The starting design is a helical minibinder of 94 residues that lays its third and fourth helices against a helix, a strand and neighbouring loops of the ribosome maturation factor RimP from Marispirochaeta. The structures and binding effects described here are all computed predictions, not experimental measurements.

Target sequence: MADSSPDCMKEGTGISPELESTVDIIQGMGFSVVEAQCRPVKGSVQVVIYIYSSEGVSLDDCTKVYRTVMPRLEVALDSRDISLEISSPGISRNIKFFREFAIFTGRRIRVLTEDSSEWVQGDLIHADDDEIVLTVGDGERRYGRAEIVKAKISEG

Starting binder sequence: PSRREVVERLRRLIRDFYREKGLSEDEAEKKTEEFVEEIEEVARDAEDWEDFKNRFFERNQKRGLGQISLMVQLRAKNEEELAEIIEELIRVRQ

This is the structural model for those sequences.
């Protein structure tokens, strides 16, 4: 049964191929890129980028990224008509793409699997292309890519 | 300057911003009134420009990208003037 709920895990990386060089630039500035997507909208190109830092992201950080990225996007996308949106995920963000787990290593998260009605909360200590590992109590729990239906960053 | 004079300076800055983005005069007027109202609401409780920025970010982080991105764009072209206006707005609030 396919679940297309907006808070469910999605296929793909959340990074549009056209934006990979832009993502590299943002990472060089010291931020992780949680999501970077572009699409045509009525004769312009909409670009939406979420940035993250374990140190936190401010309005100033978003503004600096915007100033750095915008002129490069005009060249990379060969367009002067770009709608660029820069922000940061909220404190209680739904994790949408499996790739995001590596970005949030070290954070407390909660996950929901297909076989359980209960959320499991723990510290995310490992994430790779195939699995994540949480500490839960005194033990560790491993979840494969296909097991996770929903995931969220926990506030604490 | 009076609160009314400061708000009018803000309104003019934001209207010019929307016009540069290509909005018609009527559309720019409507959106300017909405943005000015939001800025006044945030400034009401802010202590200074730094606090305003934090409050604006917190207020809009849960509402999605729209308003944060708009403020980022406004600041990208108008940082010094906007900061001056906001500091004055905070100073003359009632």
């Amino acid at each position: 049964m396919a679940d297309s709920s907006p808070d469910c895990m999605k296929e793909g990386t959340g990074i549009s191929p056209e934006l990979e060089s832009t993502v590299d630039i943002i990472q060089g500035m010291g931020f992780s890129v949680v999501e970077a997507q572009c699409r045509p909208v009525k004769g312009s190109v909409q670009v939406v980028i979420y940035i993250y830092s374990s140190e936190g992201v401010s309005l100033d950080d978003c503004t600096k990224v915007y100033r750095t990225v915008m002129p490069r996007l005009e060249v990379a996308l060969d367009s002067r008509d770009i709608s660029l949106e820069i922000s940061s995920p909220g404190i209680s963000r739904n994790i949408k793409f499996f790739r995001e787990f590596a970005i949030f290593t070290g954070r407390r998260i909660r996950v929901l699997t297909e076989d359980s009605s209960e959320w499991v909360q723990g510290d995310l200590i490992h994430a790779d292309d195939d699995e994540i590992v949480l500490t839960v109590g005194d033990g560790e729990r491993r979840y494969g890519r296909a097991e996770i239906v929903k995931a969220k960053i926990s506030e604490g | 300057p009076s609160r009314r004079e400061v708000v009018e300076r803000l309104r003019r800055l934001i209207r010019d911003f929307y016009r540069e983005k290509g909005l018609s005069e009527d559309e720019a007027e409507k959106k300017t009134e909405e943005f000015v109202e939001e800025i006044e609401e945030v400034a009401r409780d802010a202590e200074d420009w730094e606090d305003f920025k934090n409050r604006f970010f917190e207020r809009n982080q849960k509402r999605g990208l729209g308003q944060i991105s708009l403020m980022v764009q406004l600041r990208a072209k108008n940082e010094e003037e906007l900061a001056e206006i906001i500091e004055e707005l905070i100073r003359v609030r009632q």

From binder helix 3, F57 rests on target V57, S58 and L59, while K53 lies across target L59 and D60 and forms a salt bridge with the latter. Binder E50 puts a like charge near that same aspartate. In the binder's connecting loop, L65 reaches target V48, Y50, E85 and S87.

Along binder helix 4, S69 meets target E85, M71 meets target L59, and V72, Q73 and A76 gather around target Y66, with V72 also touching target C62. Binder R75 lies against target L59 and T63, pairs with target D60 and hydrogen-bonds to the threonine. Its backbone bonds to target R67, which also forms a salt bridge with binder E79. Every mutation below is in the binder and is made on the running best, initially this design.

The first mutant, K53H, L65E, V72S and A76M, is predicted to weaken binding greatly. It has no reliable docked position, so its new contacts cannot be read. Losing the lysine that pairs with target D60, making two hydrophobic contact residues polar and adding bulk beside target Y66 could each contribute.

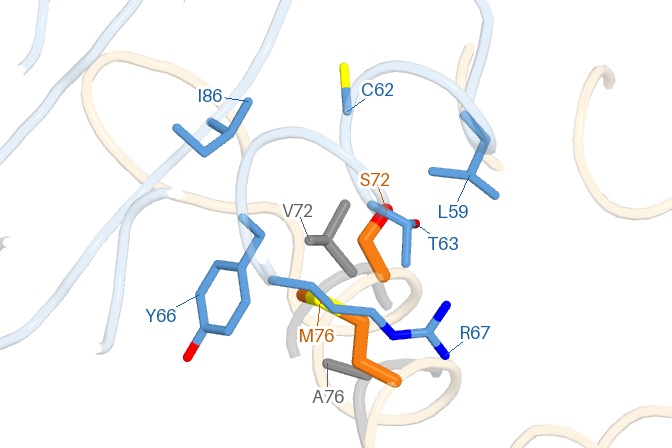
V72S and A76M, with the mutant laid onto the earlier design's pose, old side chains in gray, new ones in orange and target residues, including C62, T63, Y66 and R67, in blue. These views use one predicted model apiece and draw its polar contacts as dashes; the text goes by what most predictions agree on, which may be fewer bonds.

With E50D, K53S, Q73K and R75A, predicted affinity decreases. Binder D50 no longer sits close to target D60, and K73 gains a salt bridge to target E85 while staying on target Y66. However, binder S53 and A75 give up their salt bridges to target D60, and the hydrogen bond to target T63 goes too. These losses plausibly outweigh the gains, though no single mutation can be blamed.

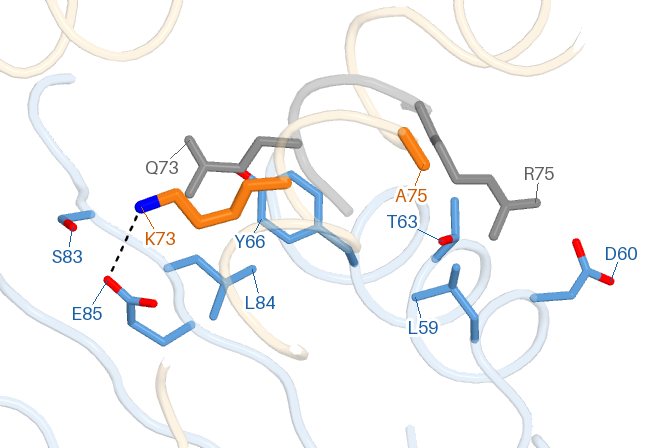
R75A and Q73K, shown with target L59, D60, T63, Y66 and E85.

Combining F57L, Q61W, S69M and V72N is predicted to weaken binding sharply. The binder cannot be placed with confidence. Beforehand, its F57 covers target V57 through L59 and its V72 sits against target C62 and Y66, so shrinking one and making the other polar may undermine the hydrophobic centre of the interface. The larger side chains at binder positions 61 and 69 could also interfere.

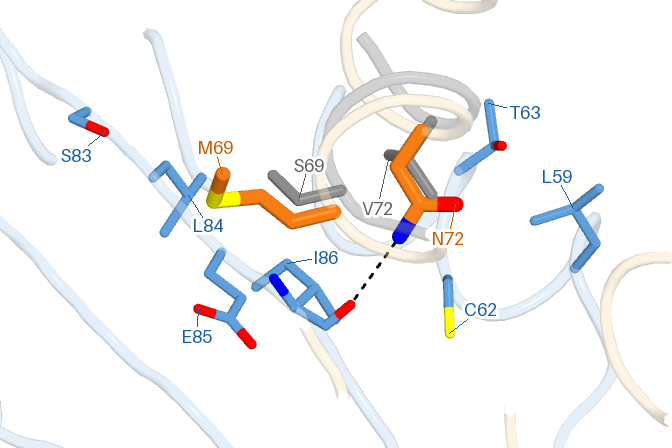
V72N and S69M, near target L59, C62, T63 and the strand from S83 to I86.

I68N alone brings a large decrease in predicted affinity. Binder I68 only grazes target L59, I86 and S87, and the asparagine still brushes L59 and S87, so the contacts say little about why the penalty is so great. One possibility is that an amide in this partly enclosed, nonpolar spot loses water without finding hydrogen-bond partners. The starting design remains the running best.

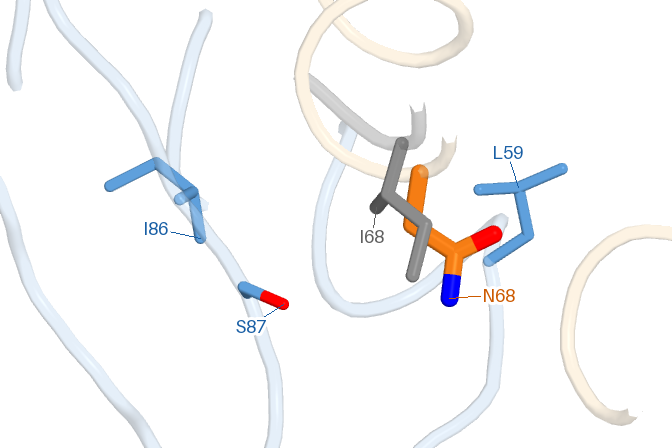
I68N beside target L59, I86 and S87.

The pair F52W and N60E is predicted to strengthen binding. Both positions are in binder helix 3, and neither has a lasting contact with the target before or after. What changes is that binder F57 now also reaches target C62. A small adjustment in how the helix sits could be responsible, but the roles of the two mutations cannot be separated. Both are carried forward in the new running best.

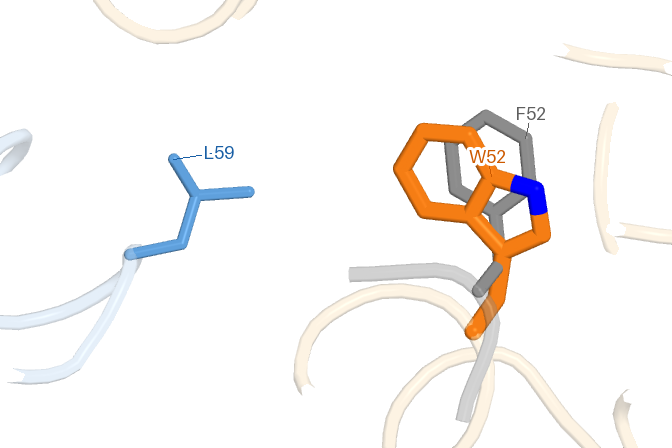
F52W, with target L59 drawn alongside.

K53Y is predicted to weaken binding severely, and the mutant has no dependable bound arrangement. The lysine suits its surroundings, with a flexible hydrocarbon stem over target L59 and a positive tip at target D60. Tyrosine cannot supply that charge, and its rigid ring may fit poorly in the same space. Binder K53 stays.

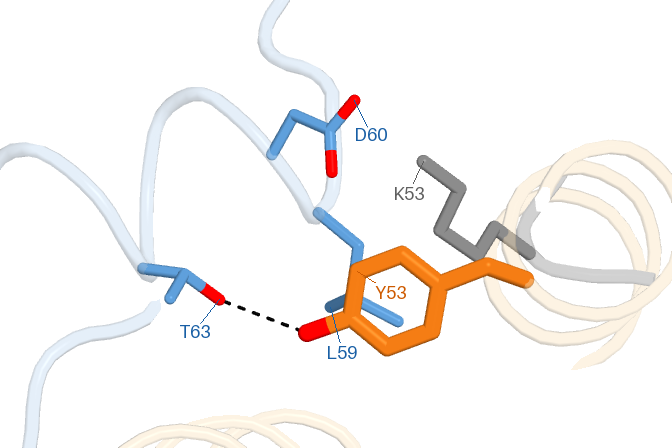
K53Y next to target L59, D60 and T63.

With R75M, predicted affinity increases. Methionine keeps the packing against target L59 and T63 and the binder's backbone hydrogen bond to target R67, while giving up the salt bridge to target D60 and the hydrogen bond to the threonine. Elsewhere, binder F57 loses target C62, and binder E79 comes near the like charge of target D60. The contacts therefore do not explain the gain; perhaps a slimmer chain is easier to accommodate here than a broad guanidinium group. M75 joins the running best.

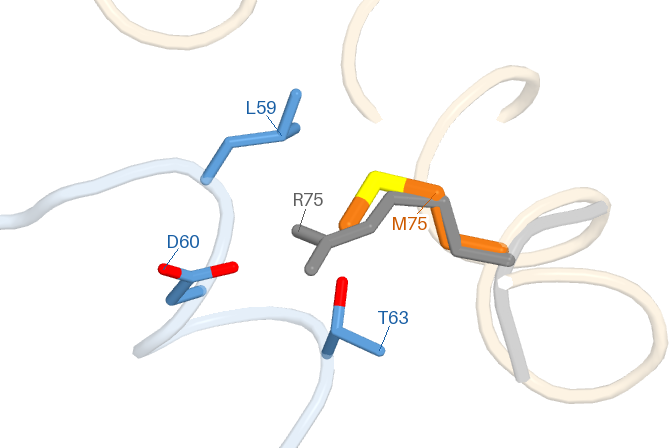
R75M among target L59, D60 and T63.

K62R together with M75K leaves predicted affinity about the same. Binder position 62 makes no persistent contact with either side chain. Binder K75 restores the salt bridge to target D60 and the hydrogen bond to target T63, and binder F57 regains target C62, but binder positions 72 and 75 no longer pack against the threonine. This looks like an even exchange of nonpolar for polar contact, and neither mutation is kept.

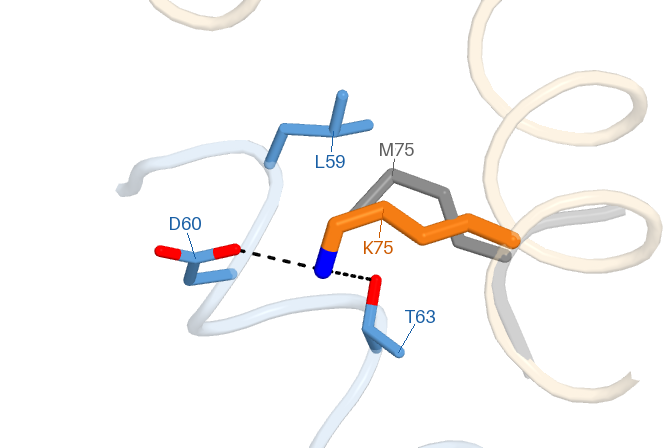
M75K, shown with target L59, D60 and T63.

E80D makes no appreciable difference to predicted binding. Neither acid at this position in binder helix 4 engages the target consistently, so shortening the side chain while keeping its charge presumably disturbs little. The running best retains E80.

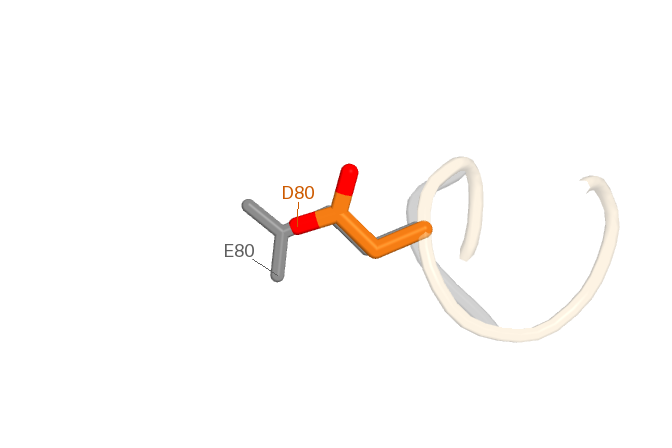
E80D, with no target residue close enough to be drawn.

For F57Q, S69W, Q73V and A76V, predicted affinity is essentially unchanged. Binder Q57 replaces aromatic packing with a hydrogen bond to the backbone of target V57, and W69 remains on target E85. Binder V73 only skims target Y66 and L84, while V76 rests on target T63 and Y66 without the backbone bond that A76 now makes to target R67.

Farther off, binder K21 hydrogen-bonds to target S83, the backbones of binder Q61 and target I91 bond to each other, and binder K53 stops packing against target D60. Gains and losses seem to cancel, which suggests that the ring at binder position 57 is replaceable in the company of suitable changes. The mutant is not carried forward.

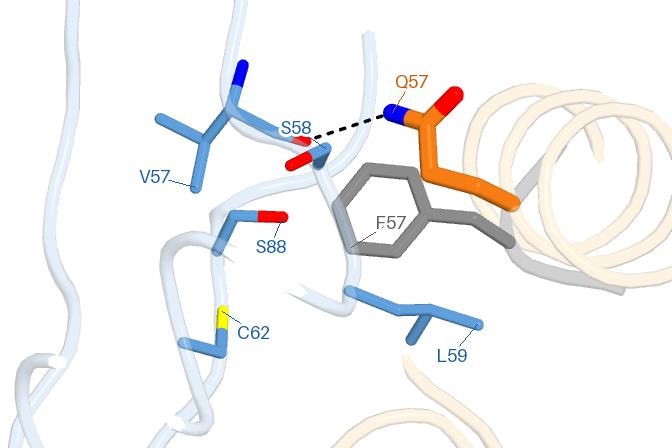
F57Q, with target V57, S58, L59, C62 and S88.

The combination of D45E, L65G, S69P and M75K is predicted to strengthen binding. Position 45, in binder helix 2, has no stable target contact either way. Binder L65 has already lost its original contacts in the running best, so glycine sacrifices little and lightly touches target S87. Binder P69 keeps the contact with target E85 and extends it to S87. Binder K75 again bonds to target D60 and T63, while binder F57 regains target C62 and binder V72 leaves target T63.

Since M75K is neutral when paired with K62R, the gain may depend on its new companions. Glycine allows a loop to turn in ways leucine cannot, and proline can stabilise the first turn of a helix, so together they might seat binder helix 4 better against the target strand. None is tested alone, and all four enter the running best.

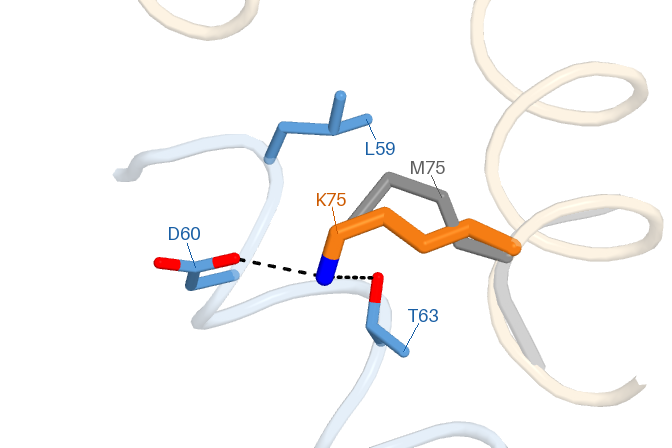
M75K in the neighbourhood of target L59, D60 and T63.

With F57W, V72F, Q73E and A76M, predicted affinity decreases steeply, and no trustworthy pose emerges. Three of these mutations enlarge side chains that already lie against target L59, C62 or Y66, making crowding a reasonable guess. Q73E also replaces an amide that hydrogen-bonds to the backbone of target L84 with a negative charge near target E85.

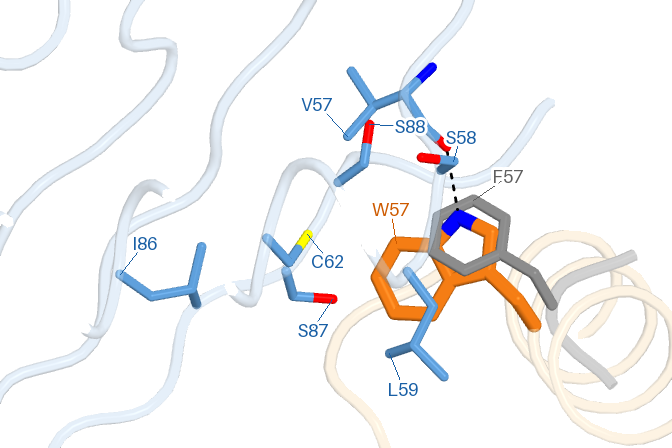
F57W, drawn with target V57 to L59, C62 and I86 to S88.

F56A with A76W is predicted to weaken binding by a wide margin. Binder A56 loses the phenylalanine's glancing contact with target L59. Binder W76 does lie against target Y66 and R67, but the surrounding polar network comes apart: target R67 loses its bonds to the binder backbone at positions 75 and 76 and its salt bridge to binder E79, and binder K75 lets go of target T63. The indole probably wedges the helices apart, although removing F56 may also loosen the binder's own packing.

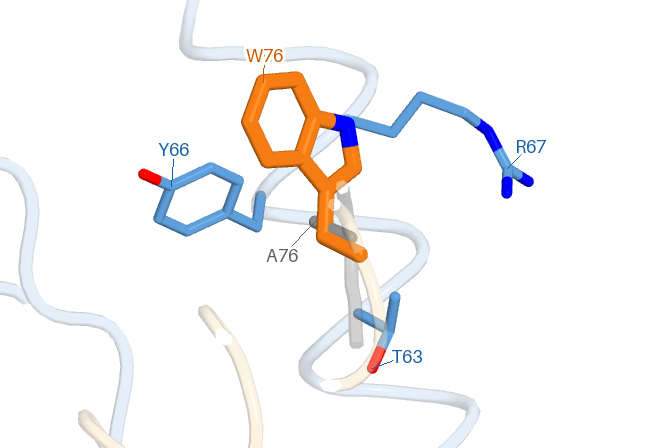
A76W beside target T63, Y66 and R67.

Q61Y, M71N, K75L and A76E together produce a large decrease in predicted affinity. The mutant's placement is too uncertain to interpret, so only the old contacts offer clues. Binder Q61 hydrogen-bonds to the backbone of target P89, M71 covers target L59, and K75 bonds to target D60 and T63. Each replacement changes the chemistry behind those interactions, and A76E adds size and charge against target Y66. Any of them might be costly.

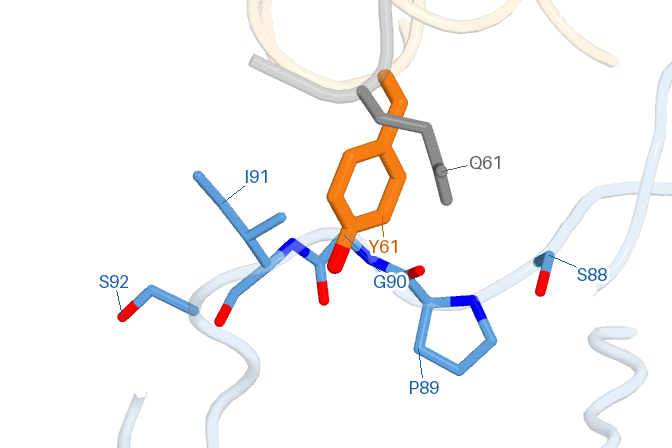
Q61Y, with the mutant laid onto the earlier design's pose, near target S88, P89, G90, I91 and S92.

F56W leaves predicted binding roughly where it is. The larger ring in binder helix 3 turns a marginal touch on target L59 into real packing. That leucine is already attended by binder K53, F57, M71 and K75, so further coverage may have little to offer. The running best keeps F56.

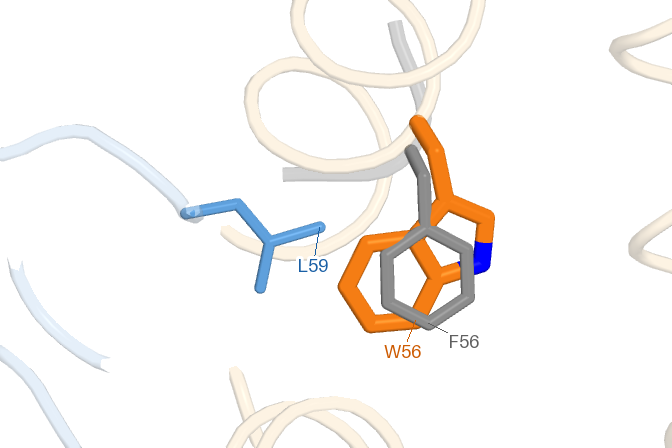
F56W next to target L59.

The best design overall is thus the one produced by D45E, L65G, S69P and M75K. Relative to the start it carries D45E, F52W, N60E, L65G, S69P and R75K, the last by way of methionine. Its predicted binding is far stronger than that of the starting design, and its interface is modelled with confidence.

Final binder sequence: PSRREVVERLRRLIRDFYREKGLSEDEAEKKTEEFVEEIEEVAREAEDWEDWKNRFFEREQKRGGGQIPLMVQLKAKNEEELAEIIEELIRVRQ

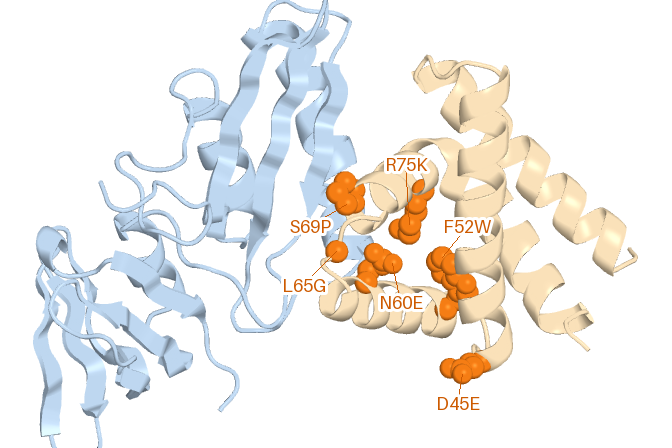
The whole final complex, with the target in pale blue, the binder in pale orange and the side chains that differ from the start as orange spheres.

Against this target, the predictions favor a closely fitted hydrophobic centre over target L59, C62 and Y66, supplied by binder F57, M71, V72 and a small residue at position 76, with a nonpolar I68 beside the target strand. Around that centre they favor complementary polar groups: binder K53 at target D60, binder E79 at target R67, and binder Q61 and Q73 bonding to the target backbone. The support is most direct for K53 and I68, each tested alone. Binder position 75 does well with a long, unbranched chain, either methionine or lysine. Binder G65 with P69, and W52 with E60, belong to favorable combinations and may help position the contacting helices.

The predictions argue against putting asparagine at binder position 68, exchanging K53 for an aromatic ring, or stripping away the positive partners of target D60. They also counsel against polar or bulky replacements for binder V72 and large side chains at position 76, with the caution that these appear only alongside other mutations.